The target is a lysophospholipase L1-like esterase from Bacteroidota, possibly a single domain of it.

Target sequence: MVVIYVGINDVWHKQSSHTGTDYDKYLKFYQALINKIQGAGSKVVLVTPSVVGEKKDGTNELDADLNKYAEGIRSLAAKNNLPVCDLRKVFTEYEAKNNPEDKEKGILTVDRVHLNETGNKLVADQLLPLVK

Starting minibinder: GEPVAIIQAESLSESNFEIMTKLLDKGLKIMKEMRSSGSDVEVRIEVENNGDRITLFTPRDAEKFYHLKFV

Predicted complex (target, then binder):
């Protein structure tokens, strides 16, 4: 079984134009990975991007793009009949319950992007049932 | 349990895609060897190339999930 864990930087760095990836190219390359892994006889799990900024109710600058890329991954999972670890949903629901002060960071991330210990545990908790 | 590989790629940019697929090919080869040996030995391959990482393990070592670092 192979877990594909990529997308946060494809969205985050898009504004800087360093390592960002256009949506259509992202999905094309993502599908190419799926084909390669399945061609080797392995099962595949897809993962949606979590967060860039921890504010609630779609008020982070990149929320619209993160939602778009997450929906793209969900559509690839449906098209290929594959499971998805929906971190986009899990993280945004966690922030709704656990970020009453509407902070930009410190709940699941160190710096709005990189996971703290709590964020890392949350990812592990979501992946574990899918790989067992 | 079947071997698991987690691919933590930096991005799916055109420049990074070929580098990551070479890392994936190495991971898939090791997973094939783990299946044919029937070994419960955990093999952690951590190859960093522009931030790309593959981690291989068996599901019997579920506690080791909490030692992984995600981005």
């Amino acid at each position: 079984m192979v877990v594909i864990y990529v997308g946060i930087n494809d969205v985050w760095h898009k504004q800087s134009s360093h390592t960002g990836t256009d949506y259509d190219k992202y999905l094309k390359f993502y599908q190419a990975l799926i084909n390669k892994i399945q061609g080797a006889g392995s099962k595949v799990v897809l993962v949606t991007p979590s967060v860039v900024g921890e504010k609630k109710d779609g008020t982070n600058e990149l929320d619209a793009d993160l939602n778009k890329y997450a929906e793209g991954i969900r559509s690839l999972a449906a098209k290929n009949n594959l499971p998805v670890c929906d971190l986009r949903k899990v993280f945004t629901e966690y922030e709704a319950k656990n970020n009453p002060e509407d902070k930009e960071k410190g709940i699941l991330t160190v710096d709005r992007v990189h996971l703290n210990e709590t964020g890392n545990k949350l990812v592990a908790d979501q992946l574990l049932p899918l790989v067992k | 349990g079947e071997p698991v590989a987690i691919i933590q790629a930096e991005s799916l940019s055109e420049s990074n895609f070929e580098i990551m697929t070479k890392l994936l090919d190495k991971g898939l080869k090791i997973m094939k060897e783990m299946r044919s040996s029937g070994s419960d030995v955990e093999v952690r391959i951590e190859v960093e190339n522009n931030g790309d990482r593959i981690t291989l393990f068996t599901p019997r070592d579920a506690e080791k999930f909490y030692h992984l670092k995600f981005v």

All structures here are computer models, and every effect on binding is predicted by scoring their interfaces, not measured.

## Positions 7 and 25

What happens if the binder changes I to D at position 7 and D to S at position 25? The predicted effect is strongly negative, and the starting design remains the incumbent.

Binder I7, in the first strand, pairs its backbone with target V3 and Y5, while D25, in the first helix, forms a salt bridge with target K36. The variant cannot be placed reliably, so its contacts are unknown. A charge beside a nonpolar strand could be costly, as could losing the bridge.

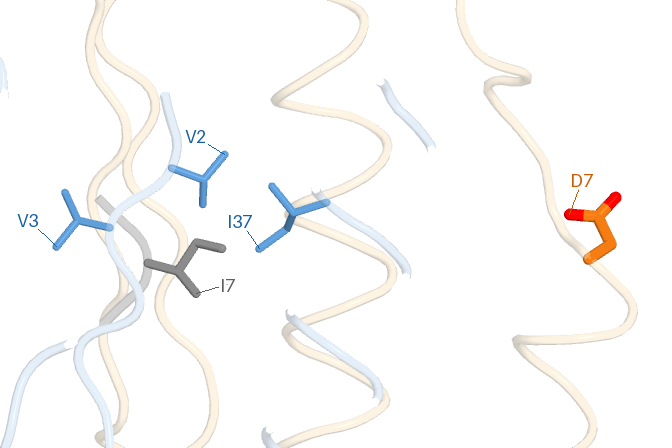
I to D at position 7, laid onto the earlier pose near target V2, V3 and I37, with the old side chain gray, the new orange and target residues blue. Dashes in these pictures mark polar contacts in a single prediction; only those that persist from model to model count as bonds in the text.

## Positions 40 and 66

How about D to E at position 40 with Y to K at position 66? The score is essentially level, and the incumbent stays.

Loop position 40 has no lasting target contact either way. In the second helix, Y66 lies against target K121, A124 and L128 and hydrogen-bonds to D125, whereas lysine only grazes that patch. The tyrosine's contacts therefore seem dispensable.

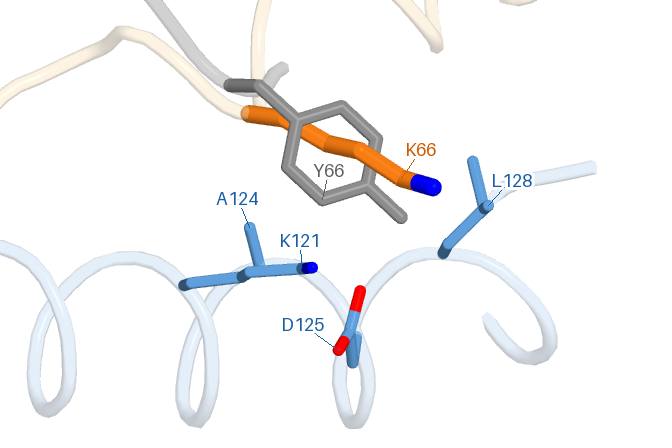
Y to K at position 66, with target K121, A124, D125 and L128.

## Positions 66 and 71

What of Y to H at position 66 and V to Q at position 71? This variant is superior by the score and becomes the incumbent.

Histidine retains the contacts with target K121, A124 and D125. At the binder's C-terminus, valine rested on target H114 and bonded to Y5 through its backbone. Glutamine hydrogen-bonds to target Y5, S50 and the backbone of V113, packs against I8 and L115, and pairs backbones with L115. Its amide can both donate and accept hydrogen bonds, a plausible source of the gain, though the edits are not tested separately.

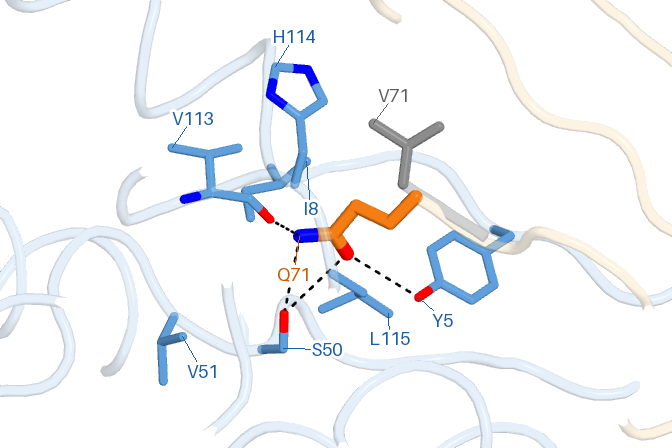
V to Q at position 71, with target Y5, I8, S50, V113 and L115.

## Positions 14 and 24

Where do E to I at position 14 and L to Y at position 24 lead? They give a far inferior score.

Both lie in the first helix. Position 14 touches target F29 as before. Tyrosine at 24 keeps target V2 and I37, leaves K36, reaches A40 and hydrogen-bonds to S42. Meanwhile binder F17 loses target F29 and binder L28 loses A40, so the bulky ring may be displacing the helix.

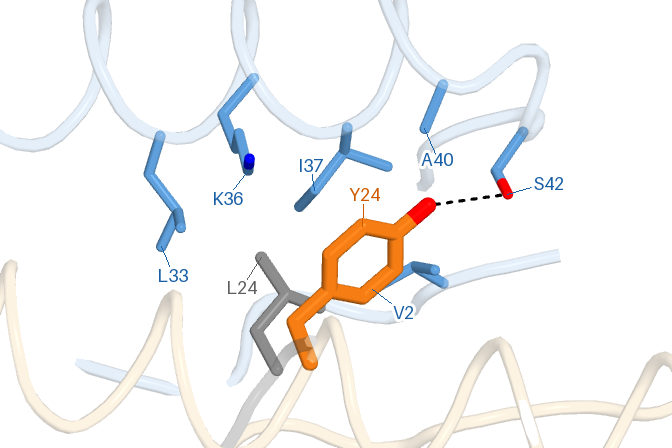
L to Y at position 24, with target V2, K36, I37, A40 and S42.

## Positions 24 and 35

And L to I at position 24, together with R to E at position 35? The predicted effect is positive, and both edits pass into the new incumbent.

Isoleucine holds only target I37, where leucine also met V2 and K36. Binder R35, further along the helix, brushed target M1, and glutamate makes no persistent contact. These local changes do not explain the gain. Elsewhere, binder E2 acquires a salt bridge to target K43 and binder A9 regains backbone pairing with Y5, which may help.

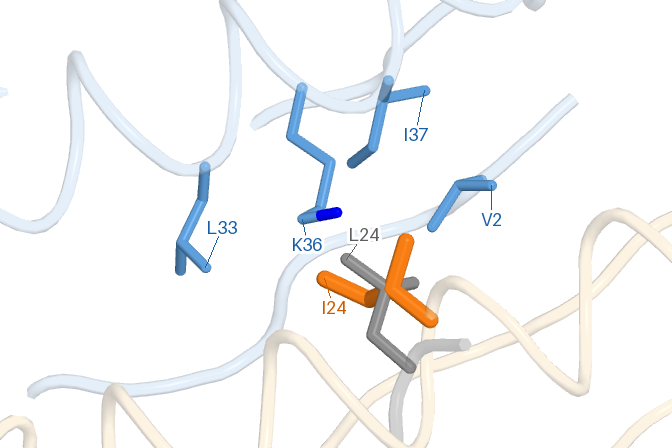
L to I at position 24, with target V2, L33, K36 and I37.

## Positions 7 and 10

What follows from I to T at position 7 and E to R at position 10? By the score, the variant is much inferior.

Threonine preserves the strand pairing but loses isoleucine's packing against target I4. In the following loop, binder E10 both packed on target N9 and bonded to it, while arginine keeps only a backbone hydrogen bond. Both polar replacements at 7 accompany large losses, suggesting a need for a hydrophobic side chain, although neither comes alone.

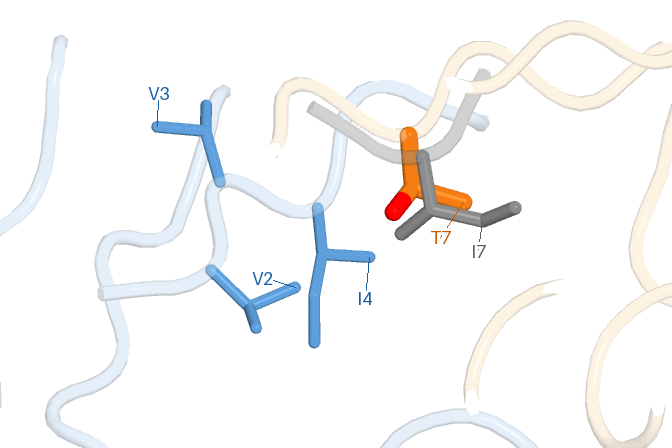
I to T at position 7, with target V2, V3 and I4.

## Positions 6 and 17

How does the binder fare with I to W at position 6 and F to W at position 17? The predicted effect is sharply negative.

Strand residue 6 extends its reach from target V3 and Y5 to include V47, V123 and L127. Helix residue 17 keeps target F29, A32 and L33. Yet the binder's loop loses backbone hydrogen bonds to target N9 and T21. Perhaps the large rings fit only by shifting their surroundings.

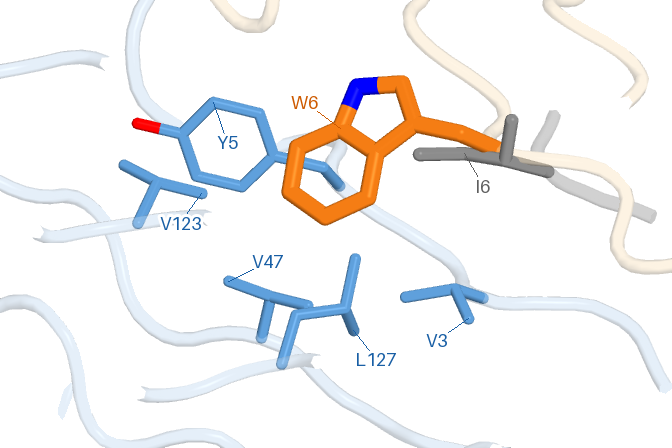
I to W at position 6, with target V3, Y5, V47, V123 and L127.

## Positions 12 and 71

Suppose we change L to F at position 12 and Q to E at position 71: what then? The variant scores as far inferior.

Loop residue L12 nestles among target V6, Y26, F29 and Y30, and phenylalanine keeps these and adds L33. Glutamate at 71, however, only skims the site glutamine occupied. It has a similar shape but is charged and cannot donate hydrogen bonds, which makes it the likelier cause.

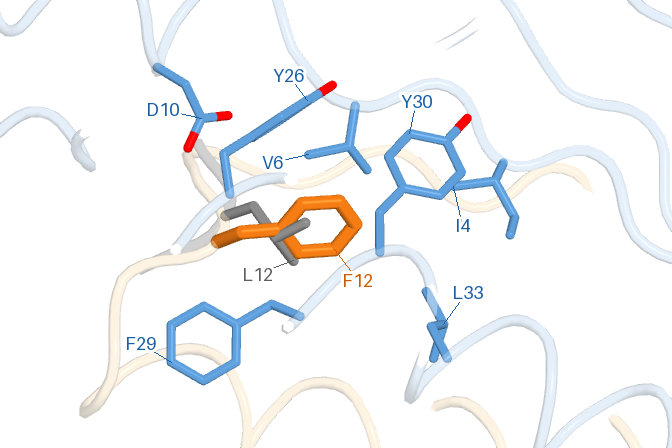
L to F at position 12, with target V6, Y26, F29, Y30 and L33.

## Positions 6 and 10

What do I to L at position 6 and E to D at position 10 bring? The result is superior by the score, and it takes over as the incumbent.

Leucine stays on target V3 but leaves Y5. The shorter aspartate gives up glutamate's packing and backbone bond with target N9, retaining only faint contact. Both edits conserve side-chain chemistry, and the contacts offer no explanation for the improvement.

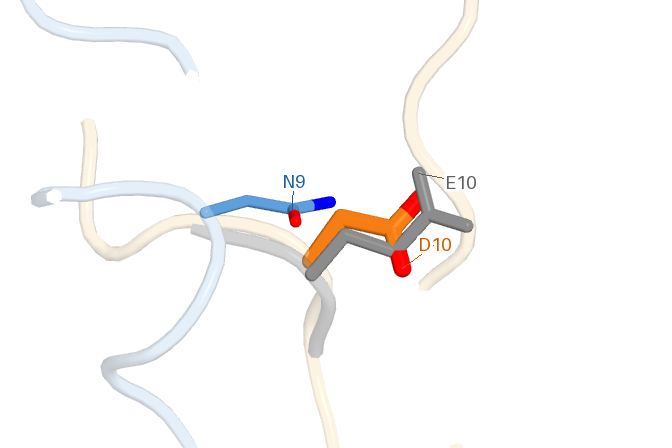
E to D at position 10, with target N9.

## Positions 63 and 71

What about E to L at position 63 and Q to D at position 71? Here the predicted effect is negative.

In the second helix, position 63 trades a salt bridge with target K132 for packing on L128. Aspartate at 71, shorter and charged, rests on target H114 without glutamine's hydrogen bonds. Either loss of polar contact could be responsible.

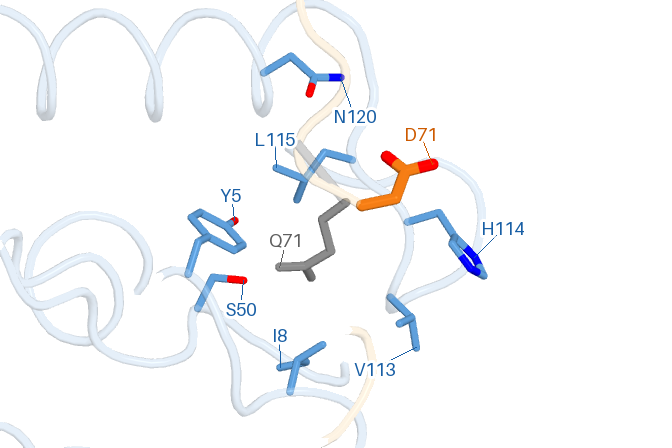
Q to D at position 71, with target Y5, S50, V113, H114 and L115.

## Positions 2 and 71

How do E to Y at position 2 and Q to R at position 71 compare? The score puts them far below the incumbent.

Near the binder's N-terminus, tyrosine lies on target M1 in place of the salt bridge to K43. Arginine at 71 makes only glancing contact with target Y5, N9 and L115. Since charges of either sign lose glutamine's network, this site appears to prefer a neutral amide.

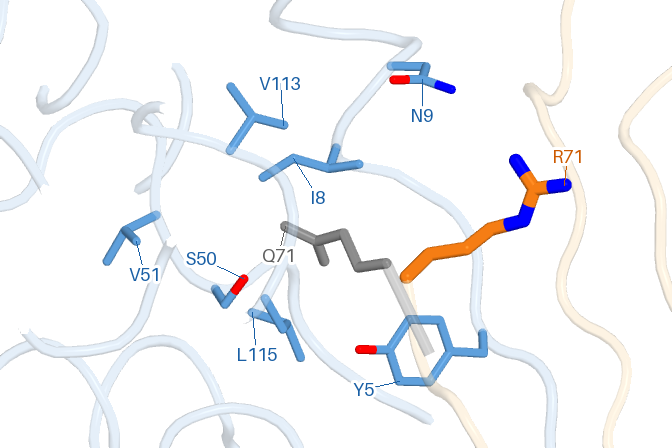
Q to R at position 71, with target Y5, N9, S50, V113 and L115.

## Positions 9 and 11

What comes of A to L at position 9 and S to A at position 11? A large negative effect is predicted.

Leucine keeps the strand's backbone bond to target Y5 and adds packing on V6. Loop position 11 hardly meets the target either way. Binder I7, M20 and E63 lose target I4, L33 and K132 respectively, so extra bulk at 9 may unsettle the wider fit.

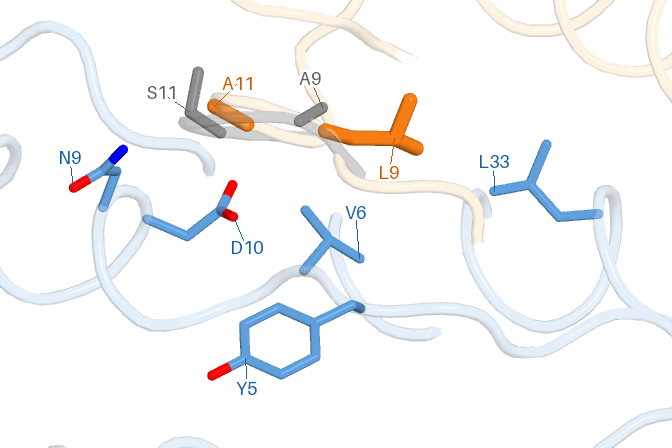
A to L at position 9 and S to A at position 11, with target Y5, V6, N9 and D10.

## Positions 2 and 12

And if we make E to N at position 2 and L to R at position 12? This pair is greatly inferior by the score.

Uncharged asparagine loses the bridge to target K43. Arginine leaves the cluster of target V6, Y26, F29 and Y30 and lies against H13 instead, probably because that largely aromatic pocket accommodates a charge poorly.

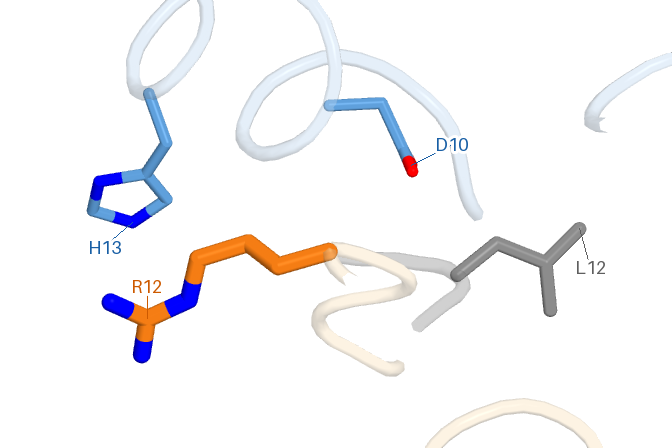
L to R at position 12, with the old binder laid onto the new pose near target D10 and H13.

## Positions 6 and 63

What is the effect of L to I at position 6 with E to D at position 63? It is predicted to be negative.

Either residue at 6 contacts target V3. Aspartate at 63 keeps the charge but loses the bridge to target K132, perhaps for lack of reach. Because position 6 also reverts to its starting residue, the cause remains uncertain.

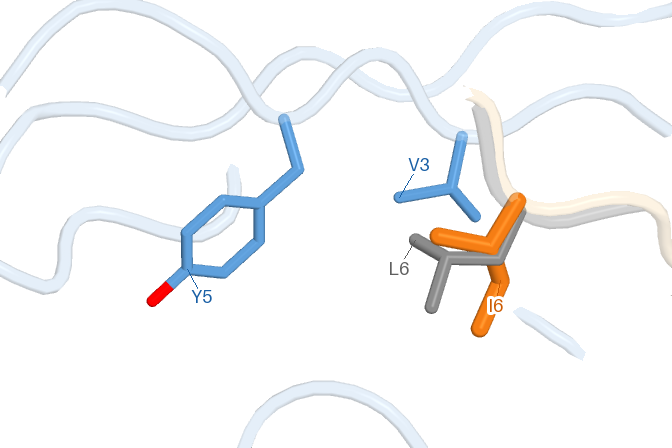
L to I at position 6, with target V3 and Y5.

## Positions 8 and 12

How are Q to Y at position 8 and L to V at position 12 received? The predicted effect is about neutral, so neither edit is carried forward.

Tyrosine in the strand keeps target Y5 and adds G7. Valine loses target Y30 but holds V6, Y26, F29 and the backbone bond to target D10. The pocket seems to tolerate a smaller hydrophobic residue, unless the tyrosine offsets a cost.

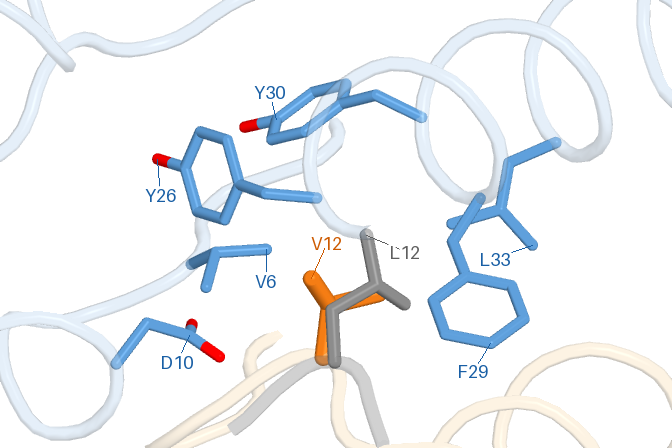
L to V at position 12, with target V6, D10, Y26, F29 and Y30.

## Positions 12 and 70

What happens with L to R at position 12 and F to V at position 70? The score marks this variant as far inferior.

Arginine again abandons the hydrophobic pocket. In the C-terminal loop, F70 spans target Y5, V123, A124 and L127, with a backbone bond to N120, while the smaller valine reaches only V123. Both edits plausibly leave nonpolar surface uncovered.

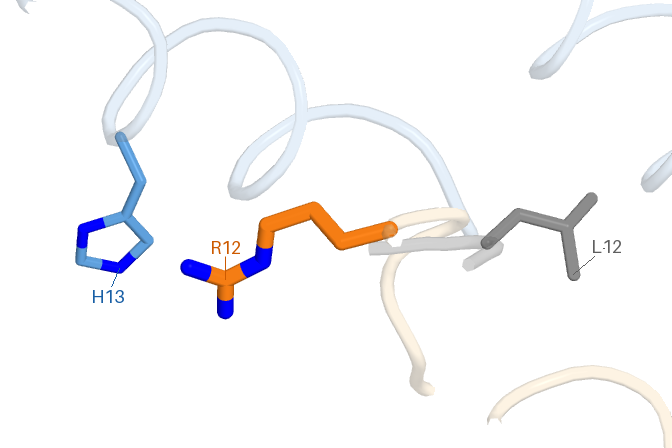
L to R at position 12, with the old binder laid onto the new pose near target H13.

## What the target asks of a binder

The best design is the incumbent carrying L6, D10, I24, E35, H66 and Q71. It is far superior to the start by the score, and its interface is predicted with confidence.

Final sequence: GEPVALIQADSLSESNFEIMTKLIDKGLKIMKEMESSGSDVEVRIEVENNGDRITLFTPRDAEKFHHLKFQ

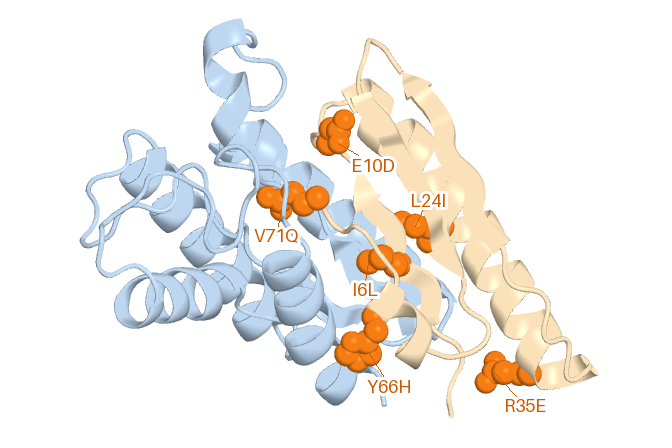
The final complex, with the target pale blue, the binder pale orange and side chains that differ from the start as orange spheres.

Since the edits come in pairs, preferences at single positions are inferences. The predictions favor a binder strand whose backbone pairs with target M1, V3 and Y5, with leucine at 6, a hydrophobic residue at 7 and a small one at 9. They favor an aliphatic side chain at 12 for the pocket around target Y26 and F29, and F17 and I24 against the target helix bearing L33 and I37.

At the other end, they favor phenylalanine at 70 over target V123 and L127, and glutamine at 71 to hydrogen-bond with target Y5, S50 and V113. Position 66 appears more forgiving. Acidic residues at binder positions 2, 25 and 63 complement target K43, K36 and K132.

The predictions argue against removing those salt bridges, placing charge at 7, 12 or 71, and adding bulk at 6, 9, 17 or 24, even where a larger residue touches more of the target.